The starting design was a 74-residue minibinder that lay with its first two helices against a largely helical surface of an aldolase from Rhodospirillales.

Target sequence: MTVFDDREKAFEAKFHLDQEMEFKVRVRRDKLLGLWAADKMGISGDAARTYALSVVDVEFNGSDHDCGHKVLRDFGANGIAIGEDEIRHRMAVLMEIAREQIYEEMSTGSHGARPT

Starting binder sequence: SSEEEEYFRRALKLLERILRSFFPSAKKKKGKSKSVSKSELRRVASALADELGIPPDEEYEDELDKIVDRVRNN

Computed backbone of the complex, before any changes:
């Protein structure tokens, strides 16, 4: 069966765009982590978006570079009983999800070449 | 509105930091022309702005141009 043809094309595009994709995937993963954490803390809408930005920011700005530690600290401050092991597991799952989302978006041509 | 303006300011600052991380030698790499680096930076800046939720308003498009110029000059 050949449902894997789309995955092969996405995989090859992944190799050719490796540097650009590397930070896009990381940014997407951190954003998804922030949105997940916001949801656990009961934060929605614009506030969730702002929180996710702060999670991304830790990875590129802080001396710790550990957005997982930020989420753990924020969970503690907000009474969410989710520990570091569960957060680390979620980060790993979200890395895979982010990778798939980015490559799917590129291989489907969402920005479509329009001949008008 | 004041909260949204703070979000976009932080998002733009983060965008610049990410660009510097992606293009650590915006001044030079092996063999690439400067014009390719500028246009590539601007395309990536637009993609990151979309990812971070920065609207394509004239004000923010101007900010992206300024960021690209800063990254290229430093």
């Amino acid at each position: 069966m050949t449902v894997f043809d789309d995955r092969e094309k996405a995989f090859e595009a992944k190799f050719h765009l490796d540097q650009e994709m590397e930070f896009k995937v990381r940014v997407r993963r951190d954003k998804l982590l922030g949105l997940w954490a916001a949801d656990k803390m009961g934060i929605s809408g614009d506030a969730a978006r702002t929180y996710a930005l702060s999670v991304v920011d830790v990875e590129f700005n802080g001396s710790d570079h550990d957005c997982g530690h930020k989420v753990l600290r924020d969970f503690g401050a907000n009474g969410i009983a989710i520990g570091e092991d569960e957060i680390r597991h979620r980060m790993a799952v979200l890395m895979e999800i982010a990778r798939e989302q980015i490559y799917e978006e590129m291989s489907t041509g969402s920005h479509g070449a329009r001949p008008t | 509105s004041s909260e949204e303006e703070e979000y976009f300011r932080r998002a733009l600052k983060l965008l610049e930091r990410i660009l510097r991380s992606f293009f650590p030698s915006a001044k030079k790499k092996k063999g690439k022309s400067k014009s390719v680096s500028k246009s590539e930076l601007r395309r990536v800046a637009s993609a990151l702005a979309d990812e971070l939720g920065i609207p394509p308003d004239e004000e923010y498009e101007d900010e992206l141009d300024k960021i690209v110029d800063r990254v290229r000059n430093n």

All structures and the effects of all replacements were computed, not measured.

Along binder helix 1, Glu4 formed a salt bridge with target Arg49, and Tyr7, Ala11 and Leu14 gathered around target Leu53. Binder Arg17 hydrogen-bonded to target Asn61, while Ile18 and Phe22 rested against target Phe23. From helix 2, Val44 and Leu48 met the same ring, Arg43 paired with target Glu20, and Glu51 paired with target Arg28 and Lys31. Each variant was made from, and compared with, the best design so far.

For the A11V/E51K variant, the predicted affinity declined. Binder Glu51 had bridged two positive target residues, Arg28 and Lys31. In a different pose, the lysine lay against target Phe23 and Phe60, near the like charge of Arg26, and binder Val11 lost touch with target Leu53. The charge reversal was a plausible cause, although it was not tested alone.

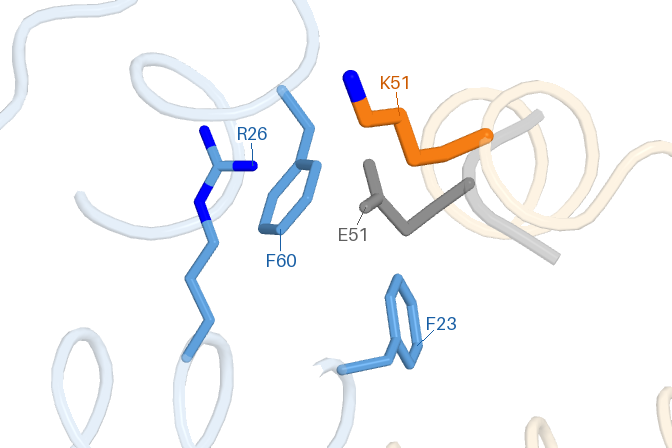
E51K near target Phe23, Arg26 and Phe60, with the old binder laid onto the new pose (old side chain gray, new orange, target residues blue). Throughout, dashed lines are the polar contacts of just the one model drawn; the discussion ignores those that don't recur across predictions.

Next came Y7D/A11M/R17Y, with a predicted loss of affinity. Binder Asp7 formed a salt bridge with target Arg49 but gave up the tyrosine's packing across Arg49, Thr50 and Leu53, possibly a poor exchange. Binder Met11 still met target Leu53, whereas Tyr17 leaned on target Phe60 and Asn61 without the arginine's hydrogen bond.

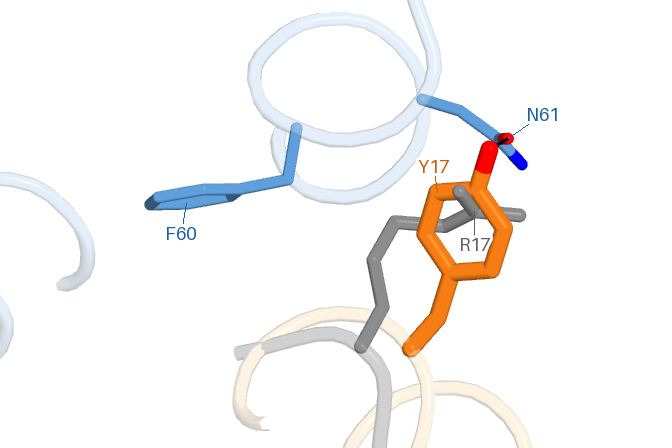
R17Y beside target Phe60 and Asn61.

When the binder carried A11W/L14N, its predicted affinity fell sharply. No reliable pose emerged, so the new contacts could not be read. Both original residues had rested on target Leu53, suggesting that a bulky tryptophan, a polar asparagine or both disrupted this hydrophobic patch.

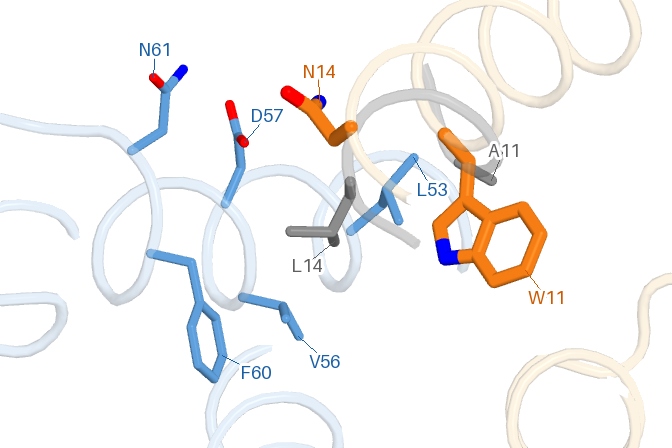
L14N and A11W laid onto the earlier design's pose, with target Leu53, Val56, Asp57, Phe60 and Asn61.

R10I/R17H/K27E was evaluated, and the computed verdict was neutral. Binder Ile10 settled against target Leu53 as Ala11 lost that contact. Binder His17 stayed against target Asn61 without a hydrogen bond, and loop position 27 remained out of steady contact. These replacements were not kept.

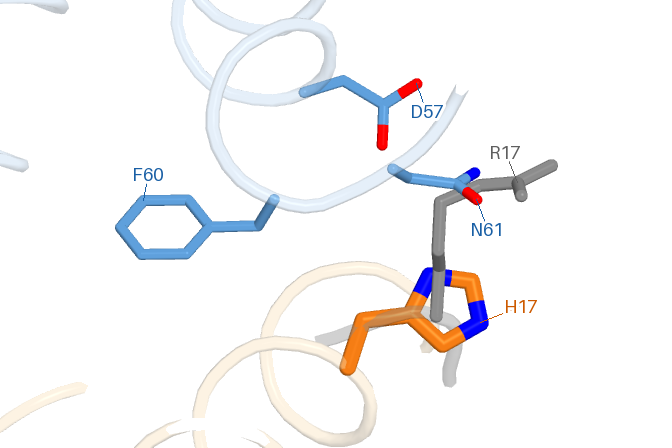
R17H with target Asp57, Phe60 and Asn61.

For the Y7F/L14F/R43I variant, the predicted affinity declined steeply, and the binder could not be placed with confidence. The replacements removed a hydroxyl at position 7, enlarged the side chain at 14 and eliminated the charge that had paired with target Glu20. Crowding or the missing salt bridge may have mattered, but their effects could not be separated.

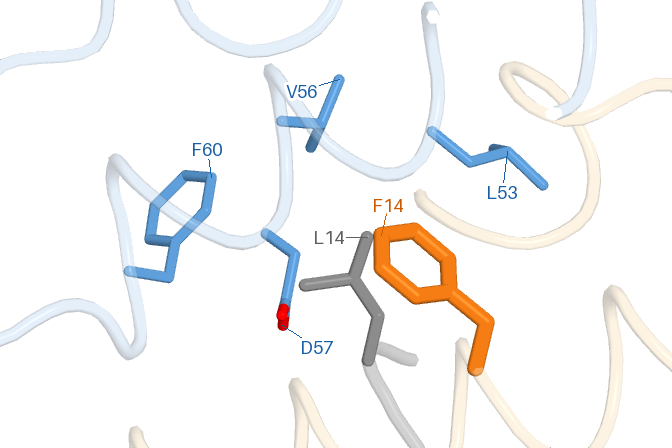
L14F with target Leu53, Val56, Asp57 and Phe60.

With E4M/L14K, the predicted outcome was a large loss of affinity. Again there was no dependable pose. Methionine could not retain binder Glu4's salt bridge to target Arg49, and lysine put a charge where Leu14 had met target Leu53, Val56 and Phe60. That nonpolar setting probably suited lysine poorly, despite the nearby target Asp57.

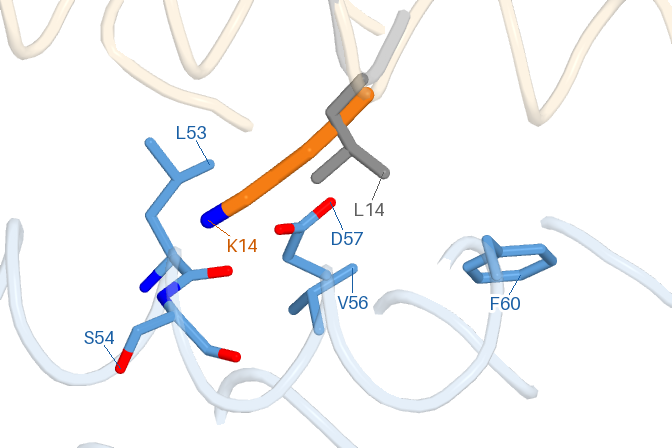
L14K laid onto the earlier design's pose, with target Leu53, Ser54, Val56, Asp57 and Phe60.

A binder carrying Y7K/R17N/S35R was expected to lose affinity. Lys7 kept none of the tyrosine's contacts, perhaps because it was repelled by target Arg49. The shorter Asn17 only grazed target Phe60 and no longer bonded to Asn61, while binder Arg35 found no lasting partner. Binder Ala11 and Ile18 also parted from target Leu53 and Phe23, respectively.

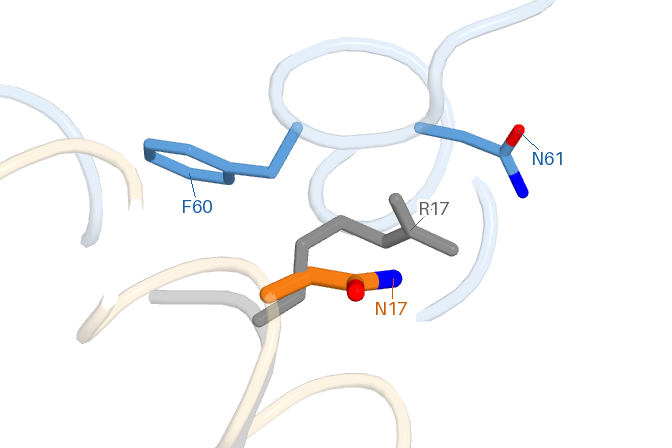
R17N near target Phe60 and Asn61.

E40R/N74Q received a computed verdict of a gain. Binder Glu40 had made no steady contact, but Arg40 lay against target His16, hydrogen-bonded to His16 and Gln19, and formed a salt bridge with Glu20. Binder position 74 stayed unengaged, so the long, positive side chain near an acidic target residue was the likelier contributor, though it was not isolated. Both replacements were carried forward.

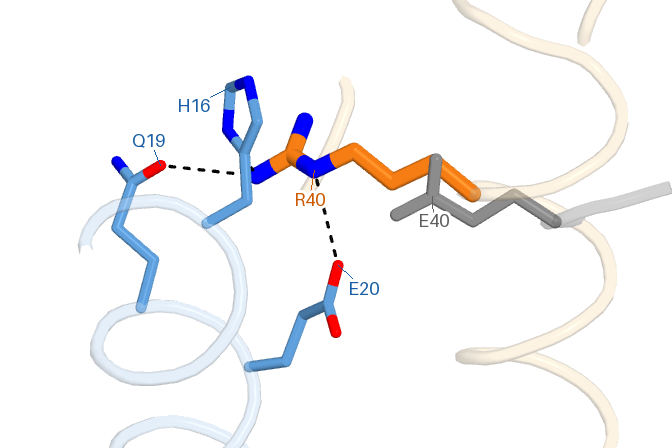
E40R with target His16, Gln19 and Glu20.

For the L14V/S25V/V44A variant, the predicted affinity improved. Binder Val14 retained target Leu53 and Asp57 but not Val56, Ala44 met target Phe23 instead of Glu20, and Val25 had no steady partner. Elsewhere, binder Ile18 gained target Val27, Phe22 moved from target Gln19 and Glu20 to Arg26 and Phe60, and binder Arg40 lost its bond to target Gln19. The smaller side chains may have let the helices seat more snugly. All three replacements were carried forward.

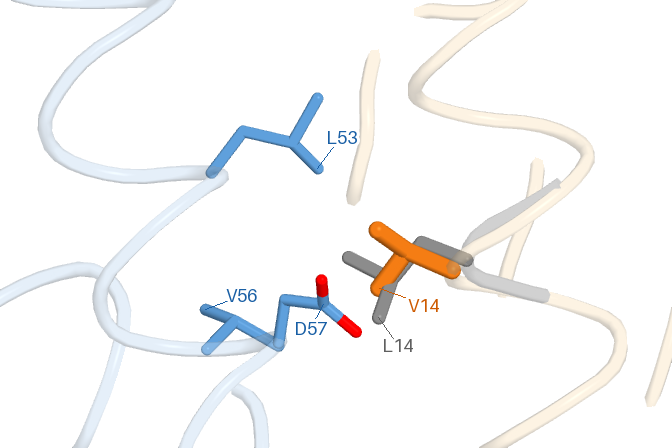
L14V with target Leu53, Val56 and Asp57.

E6A/K29S followed, with essentially no predicted change in affinity. Neither binder position engaged the target steadily before or after, consistent with their charges contributing little to the interface. The best design so far was retained.

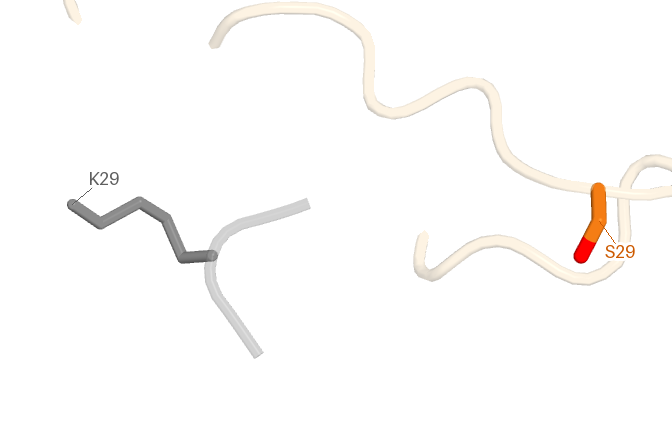
K29S with the old binder laid onto the new pose and no target residue close enough to draw.

When the binder carried V14I/D50N/E51A, its modelled affinity fell sharply. Ile14 kept the valine's partners, but Ala51 could not maintain the salt bridges to target Arg28 and Lys31. The pose shifted, and binder Asn50 hydrogen-bonded to target Lys24, while Ile18 and Phe22 lost target Val27 and Arg26, respectively. The new contacts apparently did not compensate, and the missing Glu51 charge was again a likely factor.

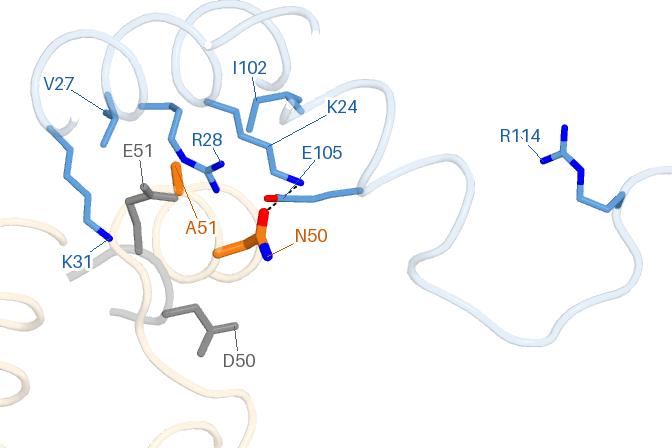
E51A and D50N with target residues including Lys24, Val27, Arg28 and Lys31.

Y7E/F22Q was evaluated, and the computed verdict was a large loss. Binder Glu7 merely brushed the surface that tyrosine had covered, and Gln22 kept target Phe23 and Phe60 but not Arg26. Binder Ile18 and Ala44 also lost packing. Exchanging two aromatic rings for flexible polar groups probably loosened both ends of helix 1.

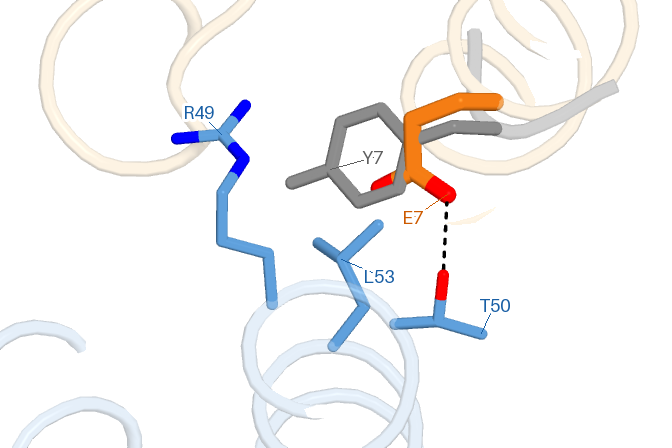
Y7E with target Arg49, Thr50 and Leu53.

For the Y7H/F22D/D50K variant, the predicted affinity declined greatly. Binder His7 hydrogen-bonded to target Arg49 and still met Leu53, while binder Lys50 had no steady partner. Binder Asp22 formed a salt bridge with target Arg26 but abandoned Phe23 and Phe60, and packing by binder Ile18, Ala44 and Leu52 thinned. The added polar bonds seemed a poor substitute for hydrophobic contact.

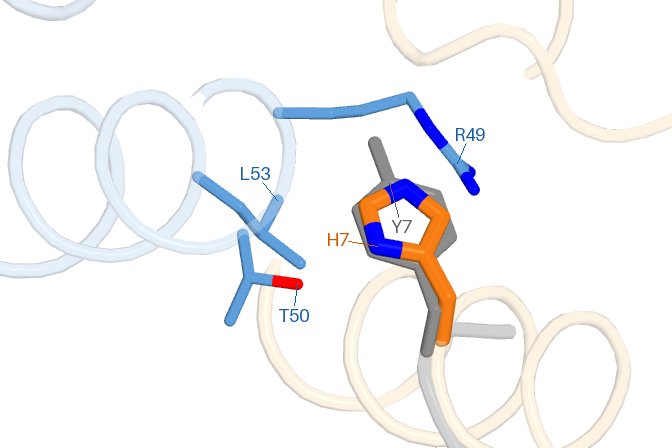
Y7H with target Arg49, Thr50 and Leu53.

With S21P/K29S, the predicted outcome was a loss of affinity. Binder Ser21 had lightly touched target Phe60, whereas Pro21 made no steady contact, and neighboring Ile18 and Phe22 lost target Val27 and Arg26, respectively. Because K29S had appeared in a neutral variant, suspicion fell on proline, which lacks the backbone hydrogen-bond donor that helps sustain a helix.

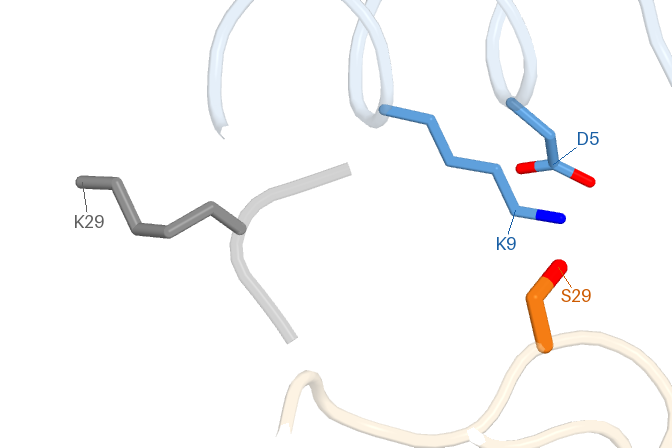
K29S with target Asp5 and Lys9, the old binder laid onto the new pose.

A binder carrying S21P/A47L/K66E was expected to bind more weakly. Binder Ala47 had grazed target Lys24, but the larger leucine met target Glu20 and Met21 in a shifted pose. Binder Glu51 gained a salt bridge to target Lys24, while Phe22 lost target Arg26 and Phe60. Binder Pro21 and Glu66 made no steady contact, and the recurring proline left the leucine's role uncertain.

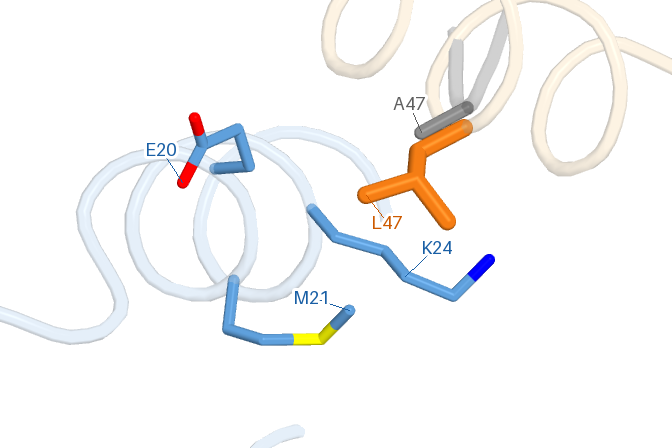
A47L with target Glu20, Met21 and Lys24.

A11L/L48F drew a computed verdict of a loss. Binder Leu11 still met target Leu53, while Phe48 kept target Phe23 but exchanged Val27 for Glu20 and Lys24. The pose shifted, returning binder Phe22 from target Arg26 and Phe60 to Gln19 and Glu20. The extra bulk may have undone the seating seen with the smaller residues.

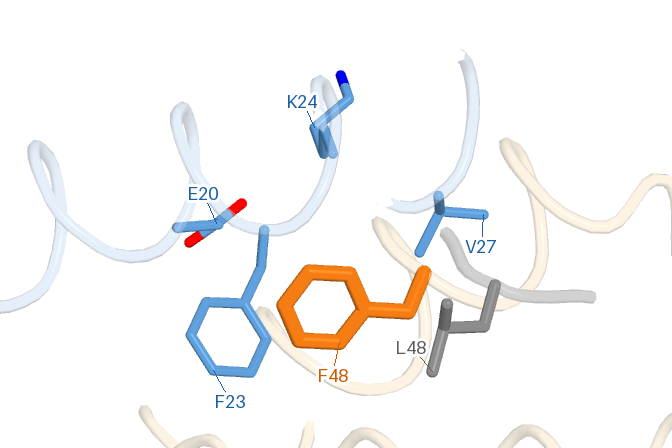
L48F with target Glu20, Phe23, Lys24 and Val27.

For the Y7F/A47M variant, the predicted affinity declined. Binder Phe7 retained the tyrosine's partners, and Met47 added packing against target Phe23 and Lys24, although binder Phe22 lost target Arg26. The contacts did not clearly explain the result.

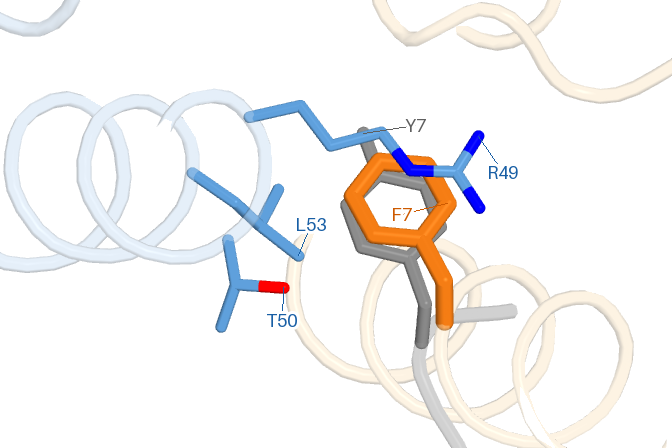
Y7F with target Arg49, Thr50 and Leu53.

The best design overall carried L14V/S25V/E40R/V44A/N74Q. It had a confidently modelled interface and was predicted to bind far better than the starting design.

Final binder sequence: SSEEEEYFRRALKVLERILRSFFPVAKKKKGKSKSVSKSRLRRAASALADELGIPPDEEYEDELDKIVDRVRNQ

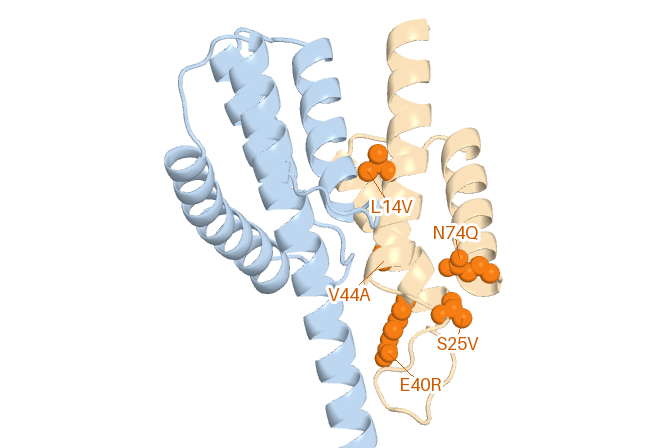
The final complex, with the target pale blue, the binder pale orange and side chains that differ from the start as orange spheres.

Taken together, the predictions favored a closely fitted hydrophobic face flanked by charged residues. On binder helix 1, this meant tyrosine at 7 across target Arg49, Thr50 and Leu53, compact Ala11 and Val14 on target Leu53, and Ile18 and aromatic Phe22 over the patch formed by target Phe23, Val27 and Phe60. On helix 2, it meant small Ala44 and aliphatic Leu48 against target Phe23, with binder Leu52 reaching target Leu53. Around this core, the preferred design paired binder Arg17 with target Asp57, binder Arg40 with target His16, and binder Glu51 with target Arg28 and Lys31, although histidine at 17 had been tolerated in one variant.

The predictions disfavored variants that removed the negative charge at binder position 51, put polar or charged residues in place of those at 7, 14 or 22, added bulk at 11, 14, 47 or 48, or introduced proline at 21. Because replacements always came in groups, these preferences remained inferences. In general, the predictions favored preserving the packing on target Phe23, Leu53 and Phe60 over trading it for a new salt bridge.